Side-chain choices in an antibody Fv against an ArsR-type protein

The starting design is an antibody Fv modelled across helices, loops and strands of an HTH arsR-type domain-containing protein from Alphaproteobacteria. All structures and binding effects described here are computed predictions, not laboratory measurements.

Target sequence: MSEPADPRPDPDSVDALSDQVSEVCATLRAMANETRLRILCELFDGEMPVNQIAEAVNQSLSAVSQHLSKLKAEGLVASRRDGQAIFYRSTGGVGTAVIETLCKFYDQ

Starting Fv sequence: VH: EVQLVQSGAEVKKPGSSVKVSCKASGYTFTFHAIHWVRQAPGQGLEWIGEIKTRHGFTKYNQKFKDRATLTVDKSTSTAYMELSSLRSEDTAVYYCARALLLGDGFLLDVWGQGTLVTVSS VL: DIQMTQSPSSVSASVGDRVTITCKASQSIDDDLAWYQQKPGKSPKLLIYKTNNLASGVPSRFSDSGSGTDFTLTISSLQPEDFATYFCQQYEKVKWTFGGGTKVEIK

The two are predicted to dock like this:
Amino acid sequence: MSEPADPRPDPDSVDALSDQVSEVCATLRAMANETRLRILCELFDGEMPVNQIAEAVNQSLSAVSQHLSKLKAEGLVASRRDGQAIFYRSTGGVGTAVIETLCKFYDQ
Amino acid sequence: EVQLVQSGAEVKKPGSSVKVSCKASGYTFTFHAIHWVRQAPGQGLEWIGEIKTRHGFTKYNQKFKDRATLTVDKSTSTAYMELSSLRSEDTAVYYCARALLLGDGFLLDVWGQGTLVTVSS
Amino acid sequence: DIQMTQSPSSVSASVGDRVTITCKASQSIDDDLAWYQQKPGKSPKLLIYKTNNLASGVPSRFSDSGSGTDFTLTISSLQPEDFATYFCQQYEKVKWTFGGGTKVEIK
Repeated sequence: MSEPADPRPDPDSVDALSDQVSEVCATLRAMANETRLRILCELFDGEMPVNQIAEAVNQSLSAVSQHLSKLKAEGLVASRRDGQAIFYRSTGGVGTAVIETLCKFYDQ
Repeated sequence: EVQLVQSGAEVKKPGSSVKVSCKASGYTFTFHAIHWVRQAPGQGLEWIGEIKTRHGFTKYNQKFKDRATLTVDKSTSTAYMELSSLRSEDTAVYYCARALLLGDGFLLDVWGQGTLVTVSS
Repeated sequence: DIQMTQSPSSVSASVGDRVTITCKASQSIDDDLAWYQQKPGKSPKLLIYKTNNLASGVPSRFSDSGSGTDFTLTISSLQPEDFATYFCQQYEKVKWTFGGGTKVEIK
């Protein structure tokens, strides 16, 4: 009885995936906080200044600013200036895709 | 398919108000802001404002700030624009449109069919 | 507010012609400019954003160029379905503004 072909990926694919896995894990660790996850959810429908984010997640401005700094360091949010105001937005990458998938799964 | 379907045409007298509805389907309503844009007959496009659909935060073109009210009903995936103290120059087609993040900015990728509001004595 | 000025207001052209439309911003918007196409009786459709990023399904005969204040939209070989009005839009500032439109008419 012959065995089926081994579907394991080649070594170059495993090495490339290993580099991606480390980056994905850093992303997931940045998201693995209740407040940061809620902040990312609030940024789906557009950019927001920190005071609106703080109101939306019911947290202090200083706490939200610290969380935004962590999310920005991991490339999950970006900021821009418009006059005197600073706005934050989602970068739309893997973090947004993960949240979208989780929302669809848990909303059933 | 992603769709925005607006309420039907309206004829109004000066000084009255109008409320236009915009029902979204085919996507997660709370993942996208809704913008409102109008187009007077034979004219270009004029931005009225934006409503964020999760919490109802709004931004308005200053021209409309005292007369326009944007709201959402998340349970029906419907956005509303109300314009009060109507004047003849408010005669226009009113569009709702969905914002999508493209590159590093939000752009209007899906538009409703438009609602003609005619203001006449 | 940033005013967006389009020219010409209209152009008549034949199928196969190269058509160029200009859009000027009253102050720098870097490359935060989008183009929309609106056919008669229809709502606008997004064509291009942030210089030469074609929206899904937009044919390659559409292109744009520019940065800062001066921008152009080019249709390299006009087709019958390109009869429409074209609008530019800046999205650099929170308060969005549109150009007055350029109507492209097929002879």

Residues are numbered sequentially along each chain, without an antibody numbering scheme. The heavy chain gathers around a target loop containing Asp45, which hydrogen bonds to heavy-chain Ala33 in CDR-H1 and to Thr53 and Arg54 in CDR-H2. Heavy-chain Arg54 and His55 engage Glu42 on the adjoining target helix, while heavy-chain Phe31 and Phe57 rest against target Phe44 and Met48, respectively. CDR-H3 reaches target Arg89 on a strand, and light-chain Glu92 and Val94 in CDR-L3 make backbone hydrogen bonds to target Arg80 and Asp82. Each round modifies the best design so far, called the template, and is judged against it.

Round 1 makes the heavy-chain replacement K52L, and predicted affinity increases. Lys52 lies against target Asp45, Gly46 and Met48 and hydrogen bonds to the backbone of Glu47. Leucine keeps the packing on Asp45 and Met48, while heavy-chain Lys59 takes over the bond to Glu47. The likely advantage is that a nonpolar side chain is cheaper to bury here, with a neighbor meeting the polar need. K52L enters the template.

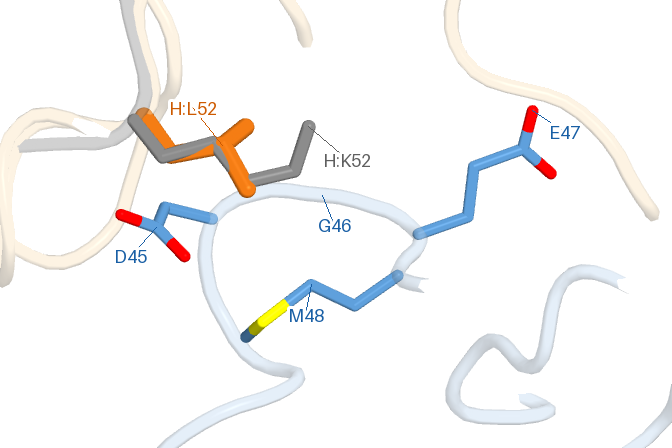
Heavy-chain K52L, with the old side chain in gray, the new one in orange and target Asp45, Gly46, Glu47 and Met48 in blue. In every panel, a dashed line is a polar contact in that particular model; the description keeps to bonds found in a majority of the models.

In round 2, heavy-chain D104A is computed to be strongly unfavorable. Asp104 in CDR-H3 hydrogen bonds to target Arg89 through its backbone. Alanine could in principle do the same, yet the variant cannot be placed reliably on the target. The carboxylate may help shape the loop or complement the nearby positive charge.

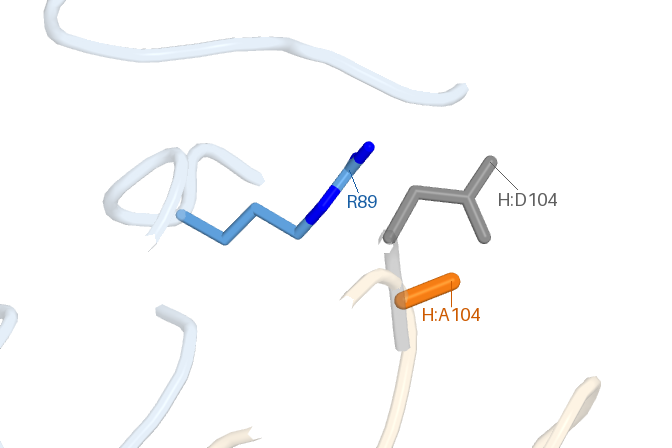
Heavy-chain D104A beside target Arg89.

Round 3 tests heavy-chain T53D, and predicted binding is reduced. The backbone hydrogen bond to target Asp45 survives, but the new side chain puts a negative charge close to that aspartate. Repulsion between the carboxylates is the probable cost, and the template keeps its neutral threonine.

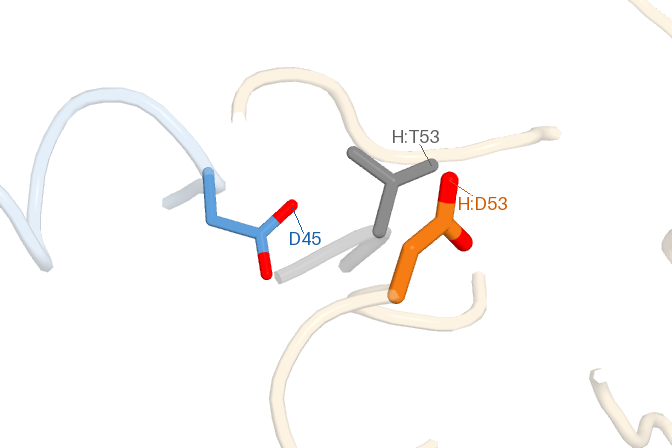
Heavy-chain T53D next to target Asp45.

With heavy-chain F57Y in round 4, predicted binding is essentially unchanged. Both rings contact target Met48 and Gln52, with tyrosine exchanging Glu55 for Pro49. Nearby, heavy-chain Leu52 gains contact with target Gly46, heavy-chain Arg54 shifts its packing from target Asp45 to Cys41, and heavy-chain His55 loses its hydrogen bond to target Glu42. These adjustments appear to cancel, and Phe57 stays.

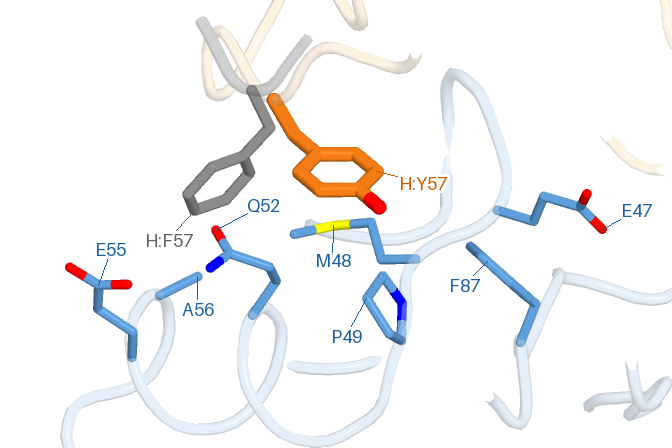
Heavy-chain F57Y among target residues including Met48, Pro49, Gln52 and Glu55.

Round 5 introduces heavy-chain L101S, and predicted affinity decreases sharply. Leu101 in CDR-H3 only grazes the target stretch from Arg89 to Gly92, but the serine variant has no dependable binding geometry. Such light contact does not explain so large an effect. One possibility is that the leucine's hydrophobic bulk supports the conformation of its own loop.

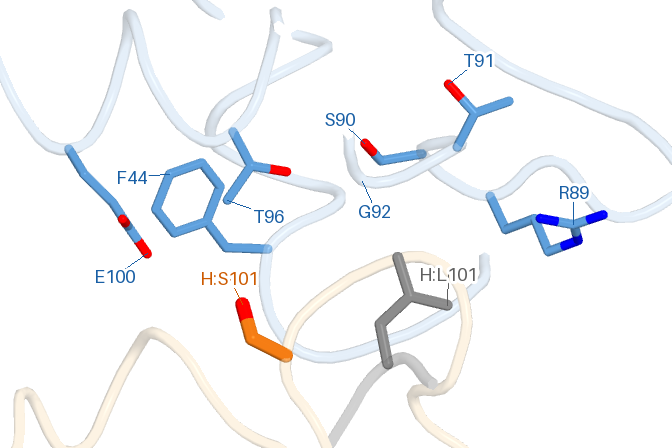
Heavy-chain L101S near target Phe44 and the stretch from Arg89 to Gly92.

Heavy-chain F57S, in round 6, greatly reduces predicted binding. The phenyl ring covers target Met48 and the helical residues Gln52 and Glu55, and with serine the model no longer settles on a complex. Since tyrosine is tolerated, the position seems to need a broad packing surface, which a small polar side chain cannot supply.

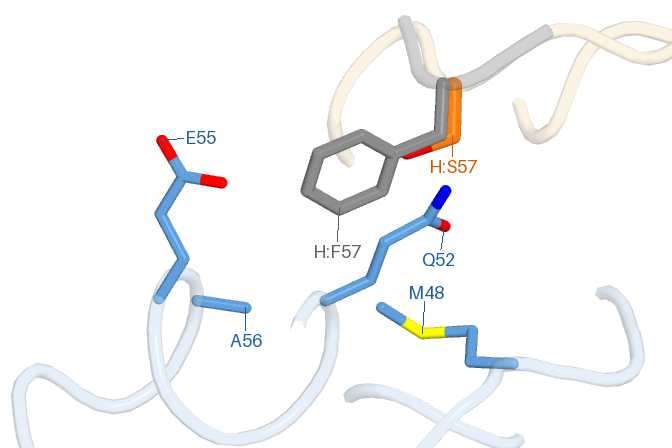
Heavy-chain F57S facing target Met48, Gln52, Glu55 and Ala56.

Round 7 combines heavy-chain H55R/F106P, a pair computed to be highly unfavorable. In the template, His55 hydrogen bonds to target Glu42 and touches Ala56, while Phe106 lies on target Gly46 and Arg89. The variant's placement is too uncertain to assign new contacts. Arginine may be too long for its site, or proline may distort CDR-H3 while removing the ring; this round cannot separate the two.

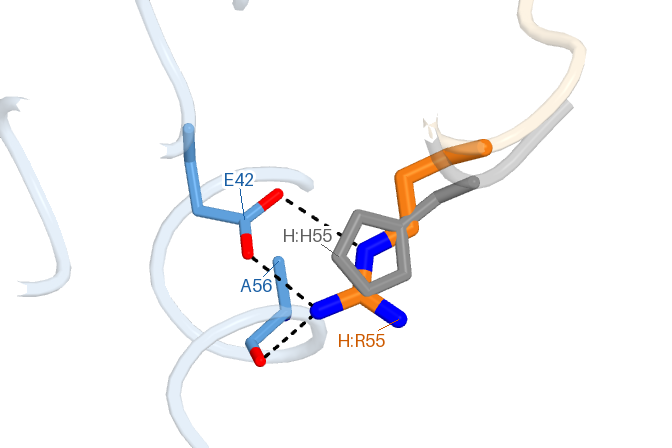
Heavy-chain H55R with target Glu42 and Ala56.

Round 8 makes heavy-chain F106Y, and predicted affinity decreases. Tyrosine meets target Gly46 and Arg89 just as phenylalanine does, so the contacts offer no clear cause. The added hydroxyl may give up water without finding a good hydrogen-bonding partner in return.

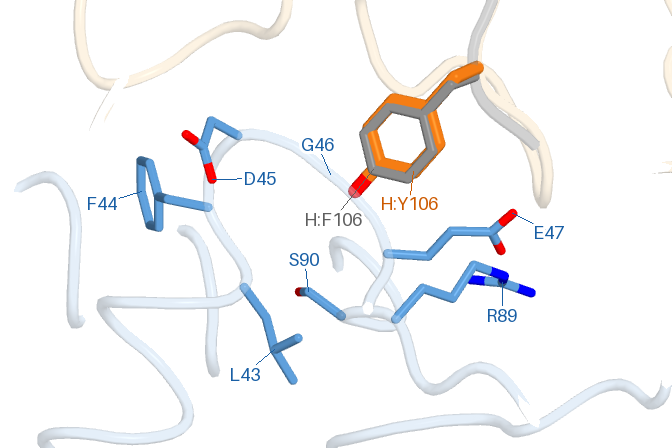
Heavy-chain F106Y near target Leu43 through Glu47, Arg89 and Ser90.

In round 9, heavy-chain L52G causes a large drop in predicted affinity. Glycine removes the side chain that rests on target Asp45 and Met48, and no trustworthy pose emerges. An unfilled space at the interface and a more flexible CDR-H2 are both plausible penalties.

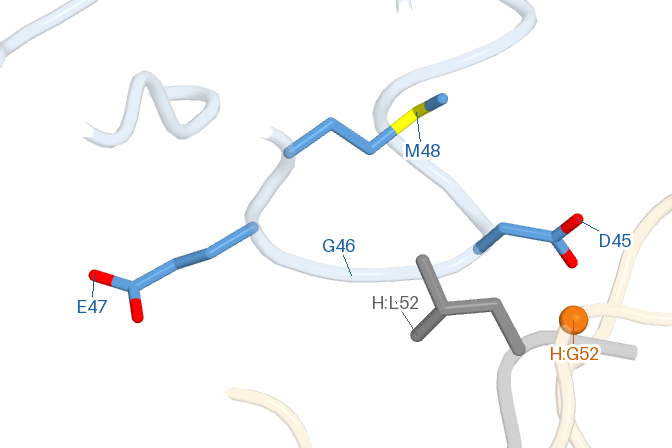
Heavy-chain L52G against the target loop from Asp45 to Met48.

Round 10 tries heavy-chain L52I, and predicted binding is severely reduced. Leucine's fit against target Asp45 and Met48 gives way to an uncertain arrangement, although isoleucine has the same size and similar hydrophobicity. Shape is the likely difference. Isoleucine branches at the beta carbon, next to the backbone, whereas leucine and the original lysine are unbranched there and both give a defined interface.

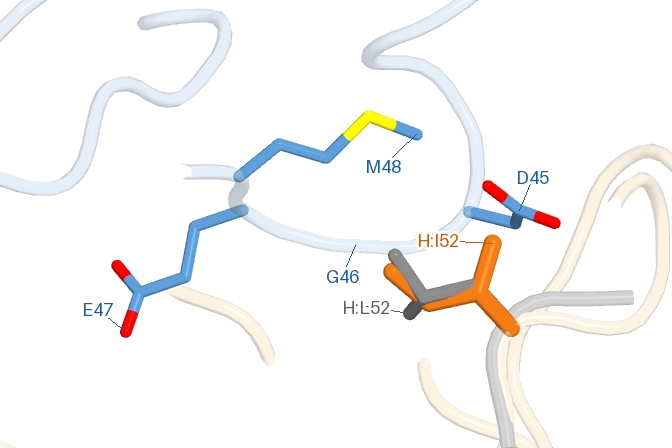
Heavy-chain L52I alongside target Asp45, Gly46, Glu47 and Met48.

Heavy-chain H32R in round 11 leaves predicted binding about the same. His32 in CDR-H1 makes only marginal contact with target Asp45, whereas arginine forms a salt bridge to target Glu100. Heavy-chain Thr53 also gains a hydrogen bond to Asp45, and heavy-chain Arg54 loses its packing there. A surface salt bridge often repays little more than the cost of desolvating and ordering its partners, which may be the case here. His32 is retained.

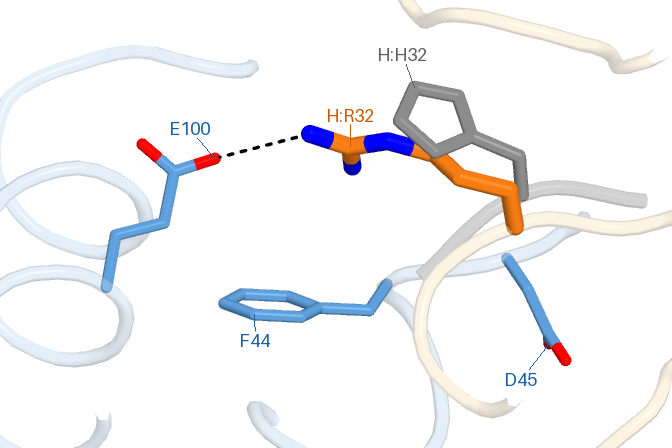
Heavy-chain H32R with target Phe44, Asp45 and Glu100.

Round 12 pairs heavy-chain T30A/R54F, and predicted affinity falls steeply. Thr30 merely brushes target Asp45, while Arg54 forms a salt bridge to target Glu42, packs against it and Asp45, and bonds to Asp45 through its backbone. The variant yields no reliable complex. Losing a positive charge beside this acidic patch is the more obvious explanation, but neither replacement is tested alone.

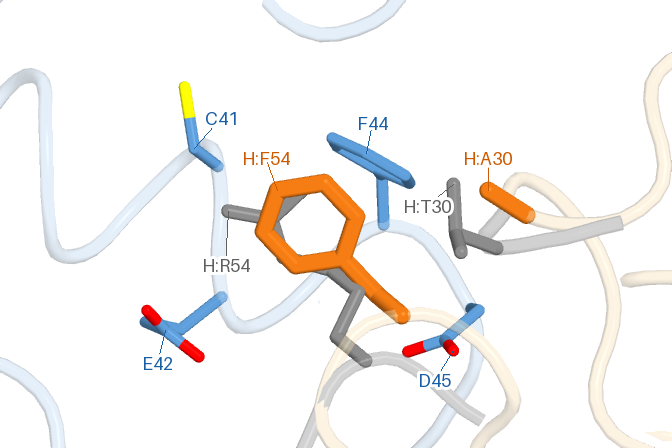
Heavy-chain T30A/R54F around target Cys41, Glu42, Phe44 and Asp45.

In round 13, heavy-chain L101V is computed to be very unfavorable. Leucine sits at the edge of contact with target Arg89 through Gly92, and with valine the Fv's position becomes doubtful. Taken with the serine result, this suggests that nonpolar character is not enough and that leucine's reach or shape matters.

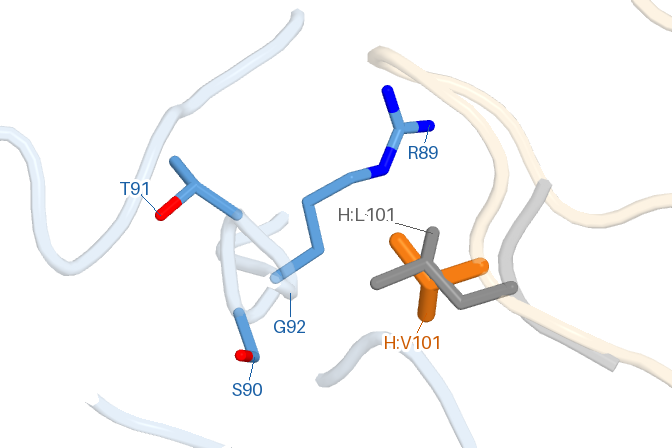
Heavy-chain L101V beside target Arg89, Ser90, Thr91 and Gly92.

Round 14 introduces heavy-chain A33G, and predicted binding is improved. Both residues form the same backbone-to-backbone hydrogen bond with target Asp45, but heavy-chain Leu52 now also contacts target Gly46. Removing the methyl group may let the target loop settle more closely against the heavy chain. A33G joins K52L in the template.

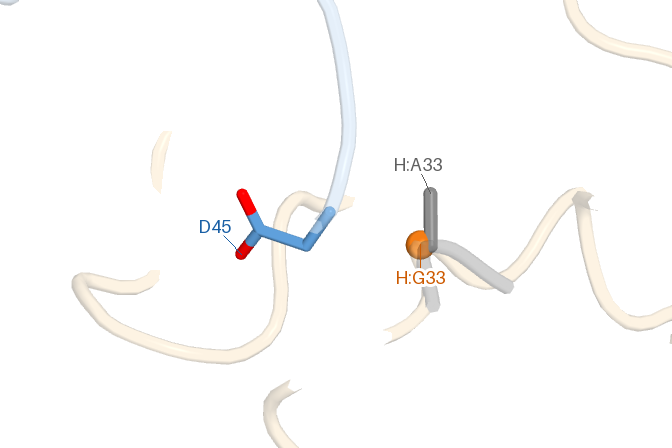
Heavy-chain A33G opposite target Asp45.

Round 15 tests light-chain E92W/K93Y, and predicted affinity decreases greatly. Trp92 preserves the backbone hydrogen bond to target Arg80, and Tyr93 lies against target Asp82 as the lysine does. Heavy-chain Phe106 gains contact with target Phe44, but light-chain Val94 loses its backbone hydrogen bond to Asp82. That loss may contribute, as may the removal of charges complementary to Arg80 and Asp82. The effect cannot be assigned to either replacement individually.

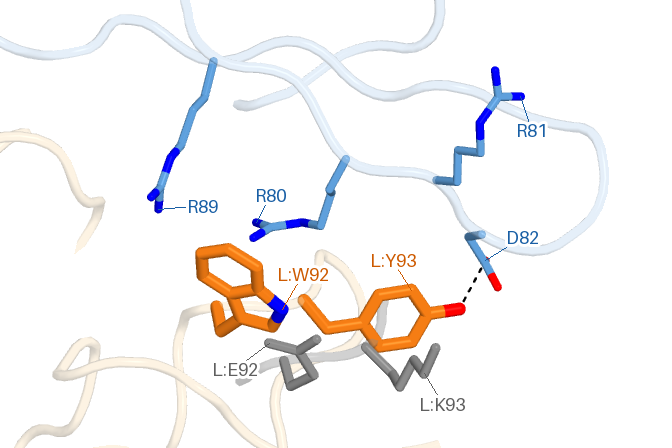
Light-chain E92W/K93Y with target Arg80, Arg81, Asp82 and Arg89.

With heavy-chain F106K in round 16, predicted binding is much reduced. Phe106 rests on target Gly46 in the current template, and the lysine variant cannot be positioned with confidence. Lysine lacks the flat nonpolar face and would bring positive charge near target Arg89. Alongside the milder loss with tyrosine, this points to a site that disfavors polar groups.

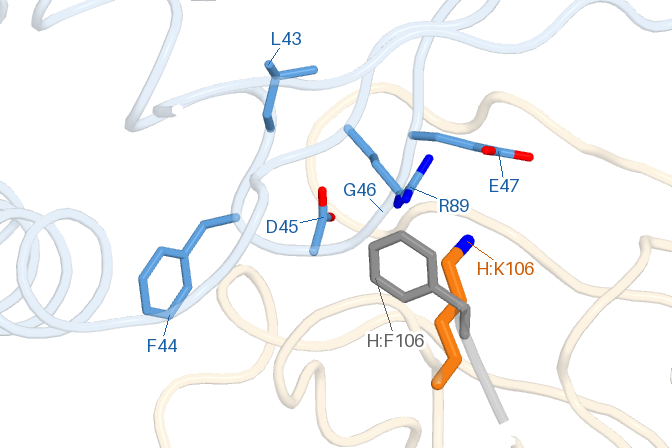
Heavy-chain F106K near target Leu43 through Glu47 and Arg89.

Round 17 makes heavy-chain G103Y, which is computed to be strongly unfavorable. Glycine scarcely reaches target Thr91, and the much larger tyrosine only skims Thr91 and Gly93. Heavy-chain Asp104 even gains a salt bridge to target Arg89, so the contacts do not account for the result. CDR-H3 may rely on a backbone conformation that glycine adopts more easily.

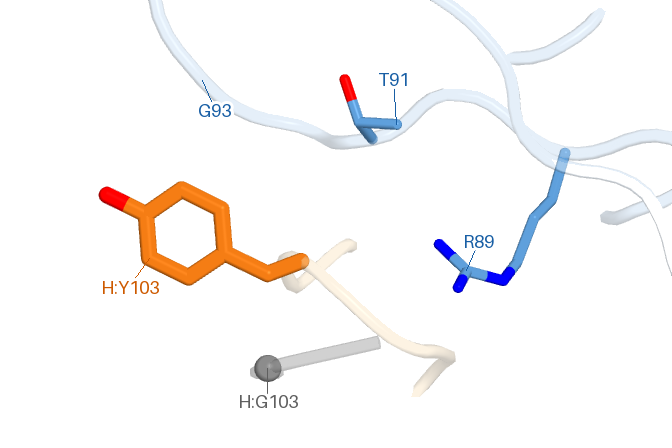
Heavy-chain G103Y by target Arg89, Thr91 and Gly93.

Round 18 combines heavy-chain H55Q with light-chain V94I, and predicted affinity increases. Gln55 preserves histidine's hydrogen bond to target Glu42 and its packing on Glu42 and Ala56. Ile94 preserves valine's backbone bond to target Asp82 and its packing on Asp82 and Phe87. Packing is lost between heavy-chain Arg54 and target Asp45, and between light-chain Lys93 and target Asp82. The contacts thus show no obvious gain, though a flexible amide could bond with better geometry and isoleucine could fill more space. Both replacements are carried forward, with their separate contributions unknown.

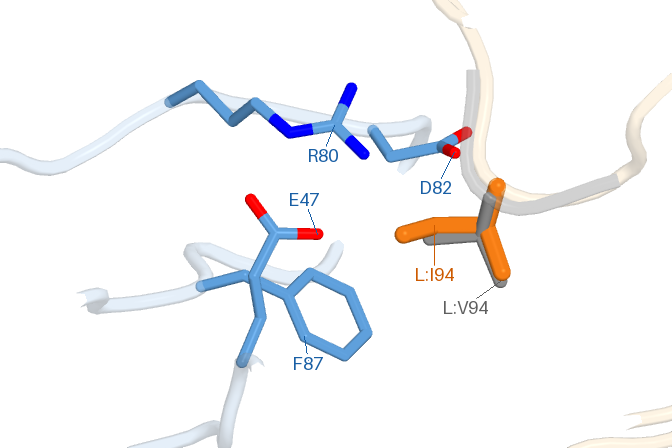
Light-chain V94I among target Glu47, Arg80, Asp82 and Phe87.

The best design in the series carries heavy-chain A33G/K52L/H55Q and light-chain V94I. Its predicted binding is far better than that of the starting design, and its interface is modelled with confidence.

Final Fv sequence: VH: EVQLVQSGAEVKKPGSSVKVSCKASGYTFTFHGIHWVRQAPGQGLEWIGEILTRQGFTKYNQKFKDRATLTVDKSTSTAYMELSSLRSEDTAVYYCARALLLGDGFLLDVWGQGTLVTVSS VL: DIQMTQSPSSVSASVGDRVTITCKASQSIDDDLAWYQQKPGKSPKLLIYKTNNLASGVPSRFSDSGSGTDFTLTISSLQPEDFATYFCQQYEKIKWTFGGGTKVEIK

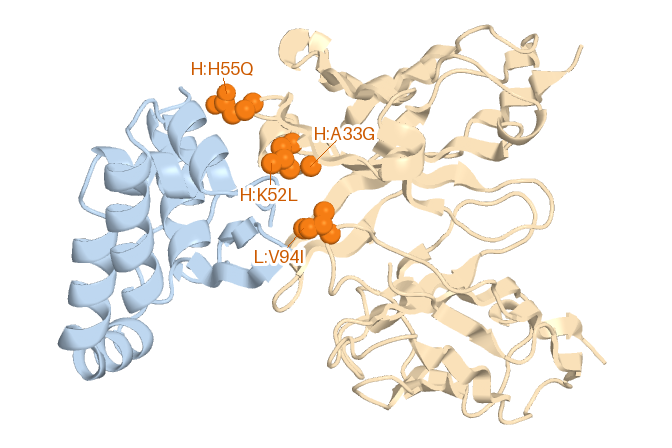
The whole final complex, with the target in pale blue, the Fv in pale orange and the side chains that differ from the start as orange spheres.

The predictions favor a binder that holds the target's Asp45 loop through backbone hydrogen bonds from heavy-chain positions 33, 53 and 54. Glycine is preferred to alanine at 33, neutral threonine to aspartate at 53, and leucine to lysine, glycine or isoleucine at 52. Target Glu42 is served by heavy-chain Arg54 and a hydrogen-bonding residue such as glutamine at 55, although the evidence for both comes from paired replacements. The surface around target Met48 favors an aromatic ring at heavy-chain 57, either phenylalanine or tyrosine.

Toward the target's strands, the predictions favor keeping heavy-chain Leu101, Gly103, Asp104 and Phe106, even where side-chain contact looks slight. They also favor an aliphatic residue at light-chain 94 against target Phe87, with its backbone bond to Asp82 intact. The changes to avoid are a negative charge beside target Asp45, a small or beta-branched residue at heavy-chain 52, shorter side chains at heavy-chain 57 and 101, added polarity at heavy-chain 106, and a pair of aromatics in place of the charged light-chain residues 92 and 93.